A surface that sets small and oily side chains beside clustered charges poses a double problem: a partner must cover the nonpolar part while accommodating groups that would otherwise face water. The largely helical site on the DUF403 domain-containing protein from Gammaproteobacteria is such a surface.

The target sequence, which may represent one domain of the protein, is MLSRTASELFWMARYLERAESYARVLDVTWKLSMIPRHSQQSRDLALPLNLSMTHELFQARHARFTMSNLLNFFALDGNNPCSIYSCVEMAWNNAHAVRGSLSAEVWESINATRIELRTLRQQGLGELGSDGFLSG

The starting design, a 68-residue minibinder, is MRFLYAFLLFLRYRAIEALLPIDDSPDVRRALREVRREYRRFYESLSPEEQRRFRRDFPEFFRALENN

Co-folded model of the target and the binder:
């Protein structure tokens, strides 16, 4: 059985790994959406939903199956437990519980990440760069 | 939101580093090796200009690459 401190660090890492996985999936999905392959476009856009099994939740929140809606759902939507925003919030909760085990640099980085995501959530995703989700 | 992936990866790396002295197990040691390899793959995937920006903006993350 892990100690409380070890458990919090373990789950911090698990949530960040989940966020990383969806960041990679969104990057691939974004890049594929820029290719004019209309016969496969719906299949390509469905990839993050298929991996997360969140079709019903997505449909409840979005009328149309578009790249913009998928980016909002998987990057920013706090009601999606698989979104990067939700994963970072959960990782922050774990980190806060064991803040003495983490350097000031880590705290500055996680807080800056949370602030950036909250700002983007309020402004929308229209400000993402043309090079893709991961690199900006 | 430039280099969001780098932030997520850096945070996971630091969490696993903090976990190792508390739970020194084969699984934790493997996770640490894997995140270090992913650092290197990410950095190597960057263009030379992006690498220069990365070294400038994330010196702690770059130092972690040097210690692999």
């Amino acid at each position: 059985m892990l100690s409380r401190t070890a458990s919090e660090l373990f789950w911090m890492a698990r949530y960040l790994e989940r966020a990383e996985s969806y960041a990679r999936v969104l990057d691939v999905t974004w890049k594929l959406s820029m290719i004019p392959r209309h016969s496969q476009q719906s299949r390509d856009l469905a990839l993050p939903l298929n991996l997360s099994m969140t079709h019903e939740l997505f449909q409840a929140r979005h009328a149309r199956f578009t790249m913009s809606n998928l980016l909002n759902f998987f990057a920013l939507d706090g009601n999606n437990p698989c979104s990067i925003y939700s994963c970072v919030e959960m990782a922050w909760n774990n980190a806060h519980a064991v803040r003495g085990s983490l350097s000031a640099e880590v705290w500055e980085s996680i807080n800056a990440t949370r602030i950036e995501l909250r700002t983007l959530r309020q402004q929308g995703l229209g400000e993402l760069g043309s090079d893709g989700f991961l690199s900006g | 939101m430039r280099f969001l992936y780098a932030f997520l990866l850096f945070l996971r790396y630091r969490a696993i580093e903090a976990l190792l002295p508390i739970d020194d197990s084969p699984d934790v040691r493997r996770a640490l090796r894997e995140v270090r390899r992913e650092y290197r793959r990410f950095y190597e995937s960057l263009s030379p200009e992006e690498q220069r920006r990365f070294r400038r903006d994330f010196p702690e993350f770059f130092r972690a690459l040097e210690n692999n």

All structures and binding outcomes here are computational estimates, and none has been measured.

The binder lays its first helix across the site. Its Leu11, Ala15, Leu19 and Ile22 meet mostly nonpolar surface, while its Tyr5 and Arg12 face a charged stretch formed by the target's Glu17, Glu20 and Arg24. Every mutation is made in the binder, and each mutant is compared with its parent, the best design up to that point.

Arginine in place of Glu60 is predicted to favor complex formation. The glutamate, in the binder's fourth helix, lies against the target's Glu105, bringing two negative charges together. Arginine keeps that contact and forms a salt bridge with the target's Glu108, so the gain probably comes from exchanging repulsion for attraction. The binder's Met1 also picks up a contact with target Leu134. This mutant becomes the parent.

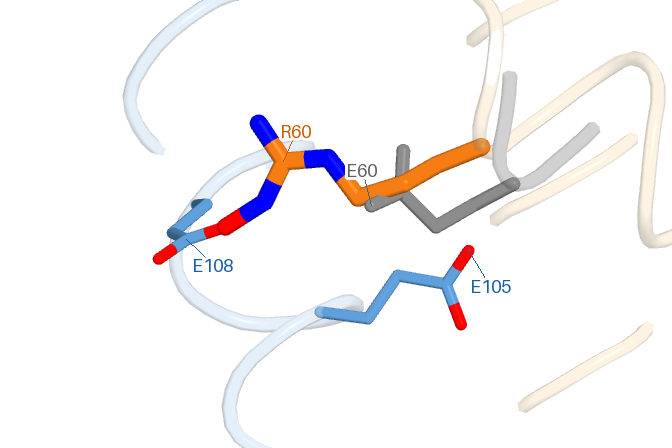
Arginine (orange) in place of Glu60 (gray), with target Glu105 and Glu108 (blue) and the old binder laid onto the new pose. These views use one predicted model apiece and draw its polar contacts as dashes; the description keeps to bonds found in a majority of the models.

With leucine in place of Arg2, arginine in place of Tyr5 and glutamine in place of Arg14, the binder is expected to bind worse. Position 2 loses a backbone hydrogen bond to target Leu134. Position 5 trades a hydrogen bond to target Arg24 for a salt bridge to target Glu20, at the price of a positive charge near Arg24. Gln14 still rests on target Val106. The cost cannot be assigned to any one mutation, and the parent stands.

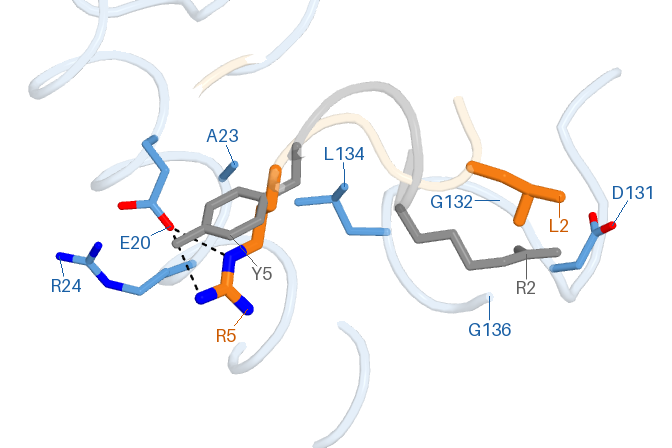
Arginine in place of Tyr5 and leucine in place of Arg2, with target residues including Glu20, Arg24 and Leu134.

Valine in place of Leu19 renders the binder far less potent in the prediction. Leucine reaches from the first helix to the target's Ala6, Leu9 and Phe10, whereas the shorter valine misses Ala6. The binder's Ala15 also loses target Ala13, although its Ile16 gains that contact. Shorter reach and valine's poorer fit to a helix may both contribute, and leucine stays.

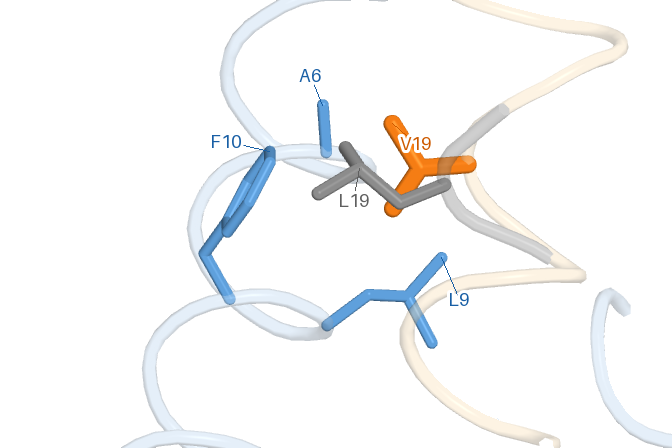
Valine in place of Leu19, beside target Ala6, Leu9 and Phe10.

Owing to alanine in place of Arg12, the modelled complex weakens greatly. The arginine lies along the target's Ala13, Leu16, Glu17 and Glu20 and pairs its charge with Glu20. A methyl group supplies neither that length nor that charge, which may be why no reliable bound arrangement emerges. Arg12 is retained.

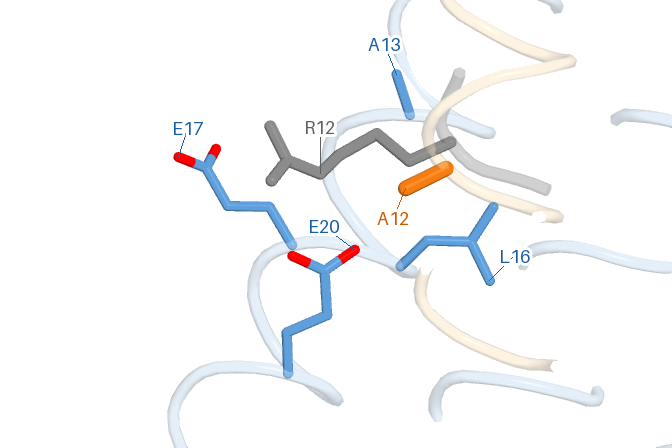
Alanine in place of Arg12, laid onto the parent's pose, with target Ala13, Leu16, Glu17 and Glu20.

Arginine in place of Tyr5, on its own, is computed to disfavor complex formation strongly. Tyrosine rests on the target's Glu20, Ala23 and Arg24 and hydrogen-bonds to the last. Arginine sits close to the like charge of Arg24 and bridges to Glu20, while the binder's Arg12 loses its own contact and bridge there. The new ion pair thus seems merely to displace an existing one. The parent is unchanged.

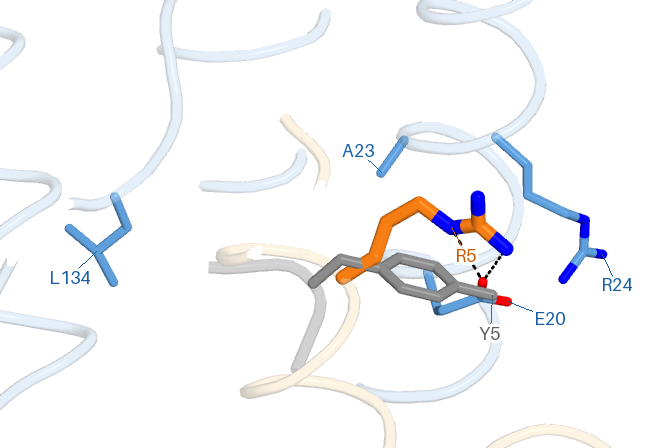
Arginine in place of Tyr5, with target Glu20, Ala23, Arg24 and Leu134.

With phenylalanine in place of Leu4, alanine in place of Leu11 and serine in place of Leu19, predicted binding is much poorer. In the parent, Leu4 touches target Leu117, Leu11 meets target Leu16, Ser109 and Ile110, and Leu19 covers the patch around target Leu9. The mutant cannot be placed with confidence and is set aside. Loss of nonpolar bulk at two points along the helix is a plausible cause, though the three effects are not separable.

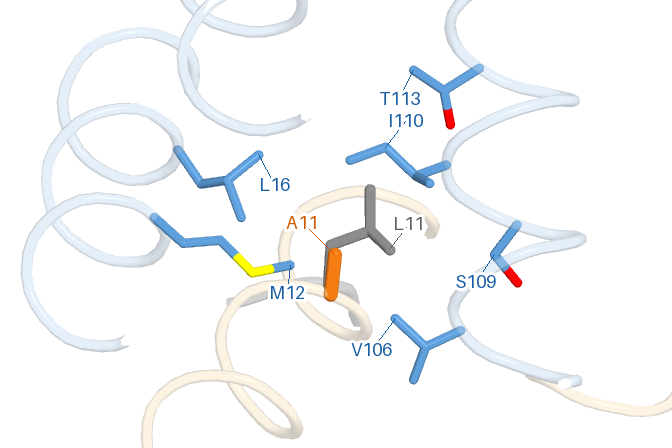
Alanine in place of Leu11, laid onto the parent's pose, with target residues including Leu16, Ser109 and Ile110.

Alanine in place of Leu19 makes the binder a far weaker partner in the model. The contacts with target Ala6, Leu9 and Phe10 give way to an uncertain binding geometry. Since alanine suits a helix well, this result and the valine mutant together suggest that the position needs enough side chain to fill the patch. Leucine again stays.

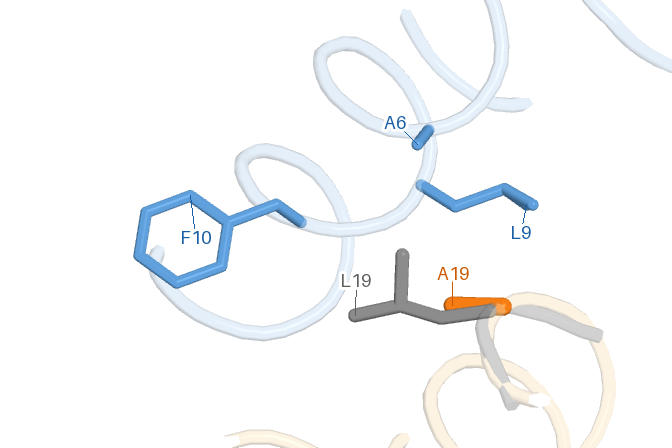
Alanine in place of Leu19, beside target Ala6, Leu9 and Phe10.

Owing to aspartate in place of Arg60, the predicted complex is much weakened. The salt bridge to target Glu108 disappears, and a negative charge returns beside target Glu105. Both acidic residues fare worse here than arginine, which points to charge as the deciding property. Arg60 is carried forward.

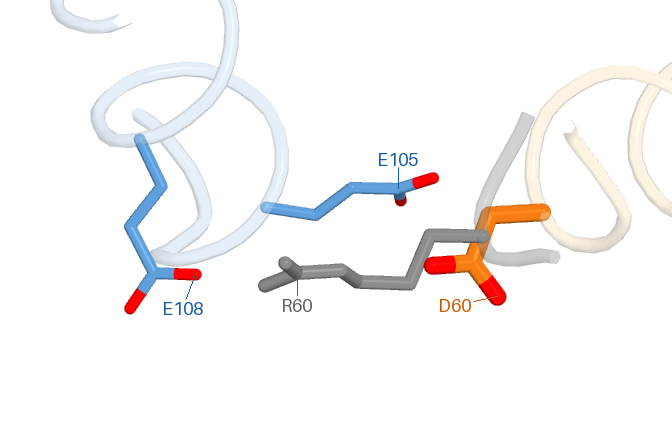
Aspartate in place of Arg60, with target Glu105 and Glu108.

Tyrosine in place of Arg2 is expected to disfavor complex formation. This residue, in the loop before the first helix, hydrogen-bonds to target Leu134 backbone to backbone. Tyrosine loses the bond and only grazes target Leu134 and Ser135. The earlier mutant with leucine here also lacks it, so the side chain may influence how the main chain lies. The parent keeps Arg2.

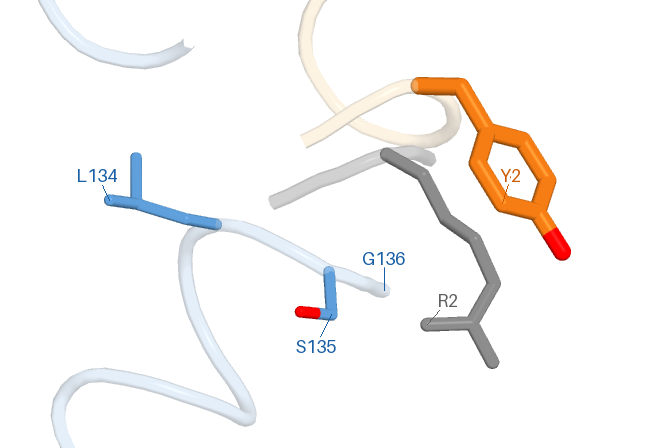
Tyrosine in place of Arg2, near target Leu134, Ser135 and Gly136.

With methionine in place of Phe10, the binder is predicted to bind far worse. The ring lies against the target's Glu105 and Ser109, whereas methionine finds no lasting contact. Both side chains are nonpolar, so the difference probably lies in shape: a flat, rigid ring can cover surface on which a flexible chain does not settle. Phe10 remains.

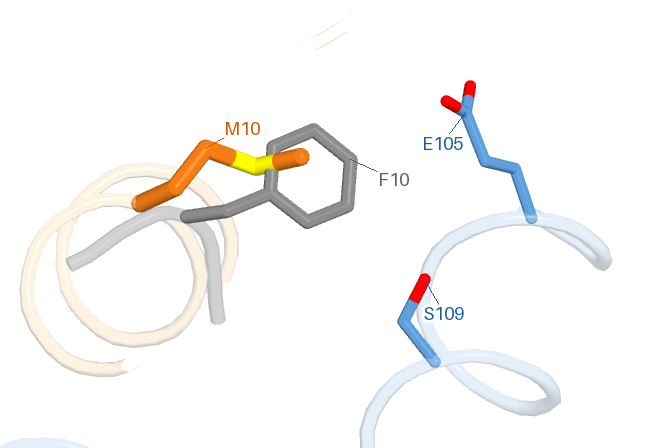
Methionine in place of Phe10, with target Glu105 and Ser109.

Valine in place of Leu11 leaves the binder with much lower computed potency. Valine touches the same target residues, Leu16, Ser109 and Ile110, and the only contact lost is between the binder's Ala15 and target Ala13. The contacts do little to explain so large an effect, though a shorter, β-branched side chain might seat the helix less well. The mutation is dropped.

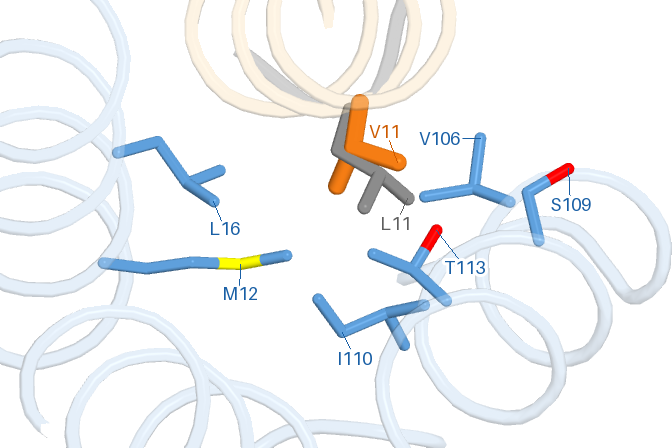
Valine in place of Leu11, with target residues including Leu16, Val106, Ser109 and Ile110.

Owing to tyrosine in place of Leu8, histidine in place of Arg14 and leucine in place of Ile22, the modelled complex weakens sharply. The original residues rest, respectively, on the target's Ala19 and Glu20, on its Val106, and on its Thr5 and Ala6. No dependable pose is found for the mutant, so crowding by the tyrosine is only one possibility among several. None of the three is kept.

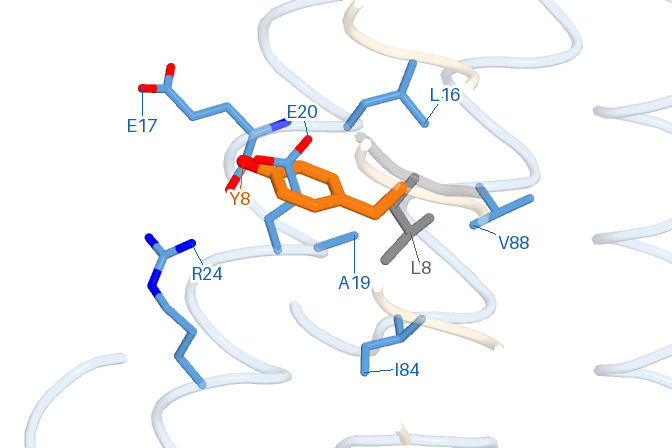
Tyrosine in place of Leu8, laid onto the parent's pose, with target residues including Leu16, Ala19 and Glu20.

Histidine in place of Tyr5 is predicted to work strongly against complex formation. The mutant has no well-defined position on the target. The smaller ring may be unable to reproduce tyrosine's contact with target Glu20 and Ala23 together with its hydrogen bond to target Arg24. The parent stands.

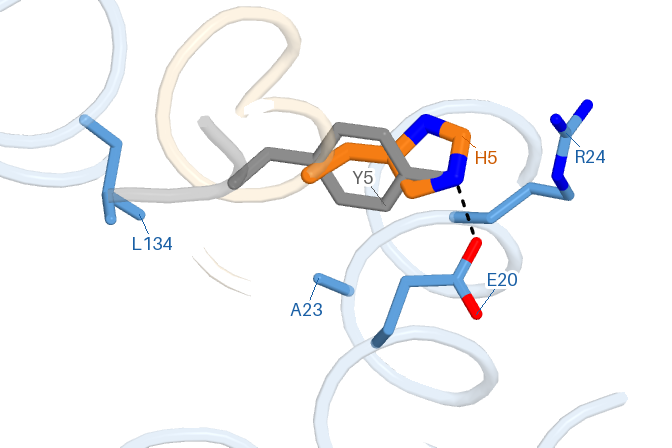
Histidine in place of Tyr5, with target Glu20, Ala23, Arg24 and Leu134.

With asparagine in place of Glu38, the binder is expected to bind less well. The glutamate, in the second helix, lies near the like charge of target Glu20. Asparagine makes no persistent contact, and the binder's Met1 loses target Leu134. Removing a repulsion would ordinarily help, so the local contacts do not account for the result. Glu38 is retained.

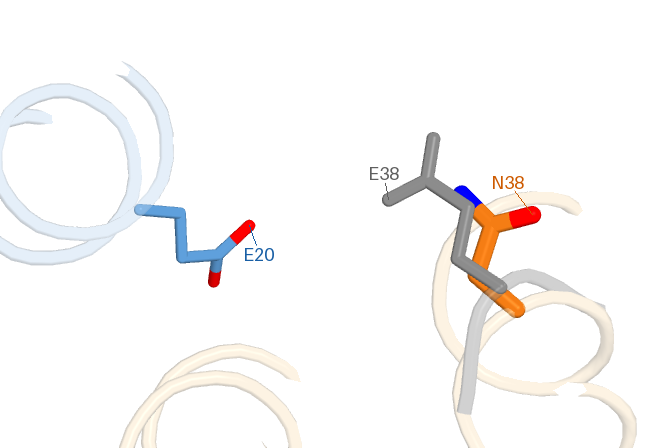
Asparagine in place of Glu38, with target Glu20.

Arginine in place of each of Tyr5, Phe7 and Glu34 renders the binder more potent in the prediction. Arg5 again bridges to target Glu20 while lying near target Arg24. Position 7 exchanges a contact with target Thr113 for a salt bridge to target Glu116, and position 34, in the second helix, has no steady partner before or after. The binder's Met1 moves from target Leu134 to Glu116, Leu117 and Leu120, while its Arg12 gives up packing against target Leu16 and Glu20.

Because arginine at position 5 is strongly unfavorable alone, one or both companions apparently outweigh or remove its cost. The bridge from Arg7 is a reasonable candidate, as is a more positive binder facing an acidic site, but no mutant isolates either. This mutant becomes the parent, with all three mutations.

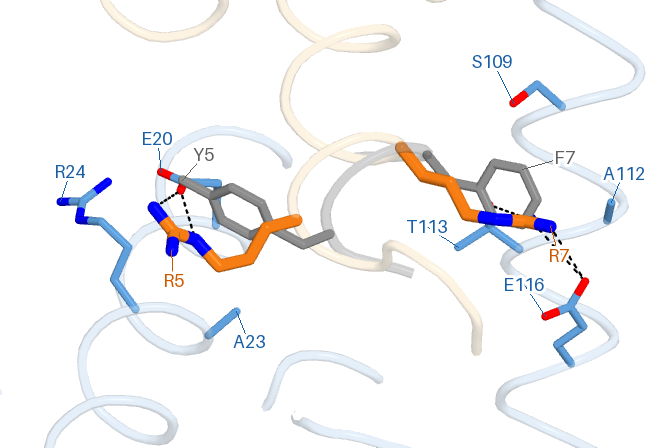
Arginine in place of Tyr5 and of Phe7, with target residues including Glu20, Arg24, Thr113 and Glu116.

Owing to alanine in place of Ile16, leucine in place of Ala18 and glutamate in place of Asp23, the computed complex is far weaker. Position 16 loses target Ala13, and position 23 loses a glancing contact with target Leu2. Where Ala18 sits against target Leu9, leucine only brushes that residue and the target's Met12, Ser101 and Leu102. The binder's Arg12 regains target Glu20, but its Ala15 and Leu19 lose target Met12 and Ala6, respectively. This end of the helix may be lifted from the surface, although no single mutation can be blamed. The parent is kept.

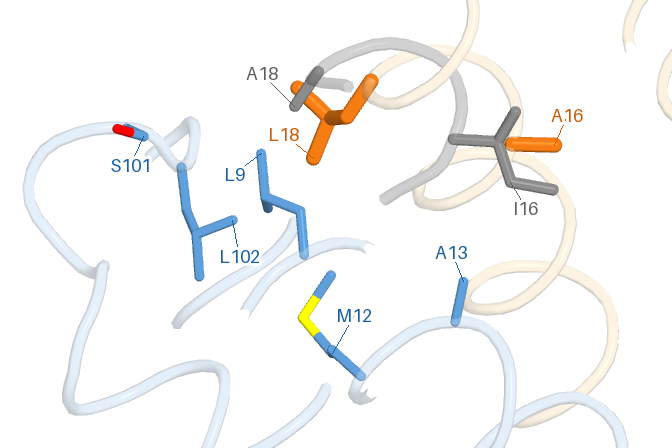
Leucine in place of Ala18 and alanine in place of Ile16, with target Leu9, Met12, Ala13, Ser101 and Leu102.

The best design overall therefore carries arginine in place of Tyr5, Phe7, Glu34 and Glu60. It is predicted to bind far better than the starting design, through a confidently modelled interface.

Its sequence is MRFLRARLLFLRYRAIEALLPIDDSPDVRRALRRVRREYRRFYESLSPEEQRRFRRDFPRFFRALENN

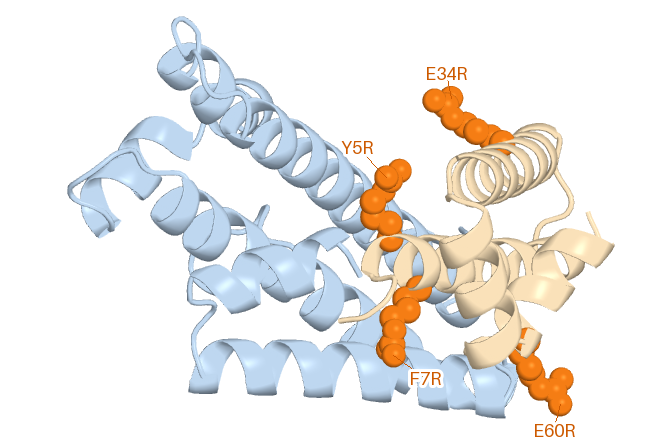
The final complex, with the target pale blue, the binder pale orange and the side chains that differ from the start as orange spheres.

For this target, the predictions favor a closely fitted nonpolar helix face accompanied by positive charge. The binder's Leu19 covers target Ala6, Leu9 and Phe10, its Leu11 lies against target Leu16 and Ile110, and its Phe10 presents a ring to target Glu105. In the final model, the binder's Arg5, Arg7 and Arg12 each have a separate target carboxylate, Glu20, Glu116 and Glu17 respectively, while Arg60 rests on target Glu105. Arg5 is favored only in the company of Arg7 and Arg34; among single changes at that position, neither arginine nor histidine matches tyrosine. The predictions also favor keeping the binder's Arg2 and Glu38, and they argue against shortening its Leu11, Arg12 or Leu19, exchanging the ring of Phe10 for a flexible chain, or placing an acid at position 60.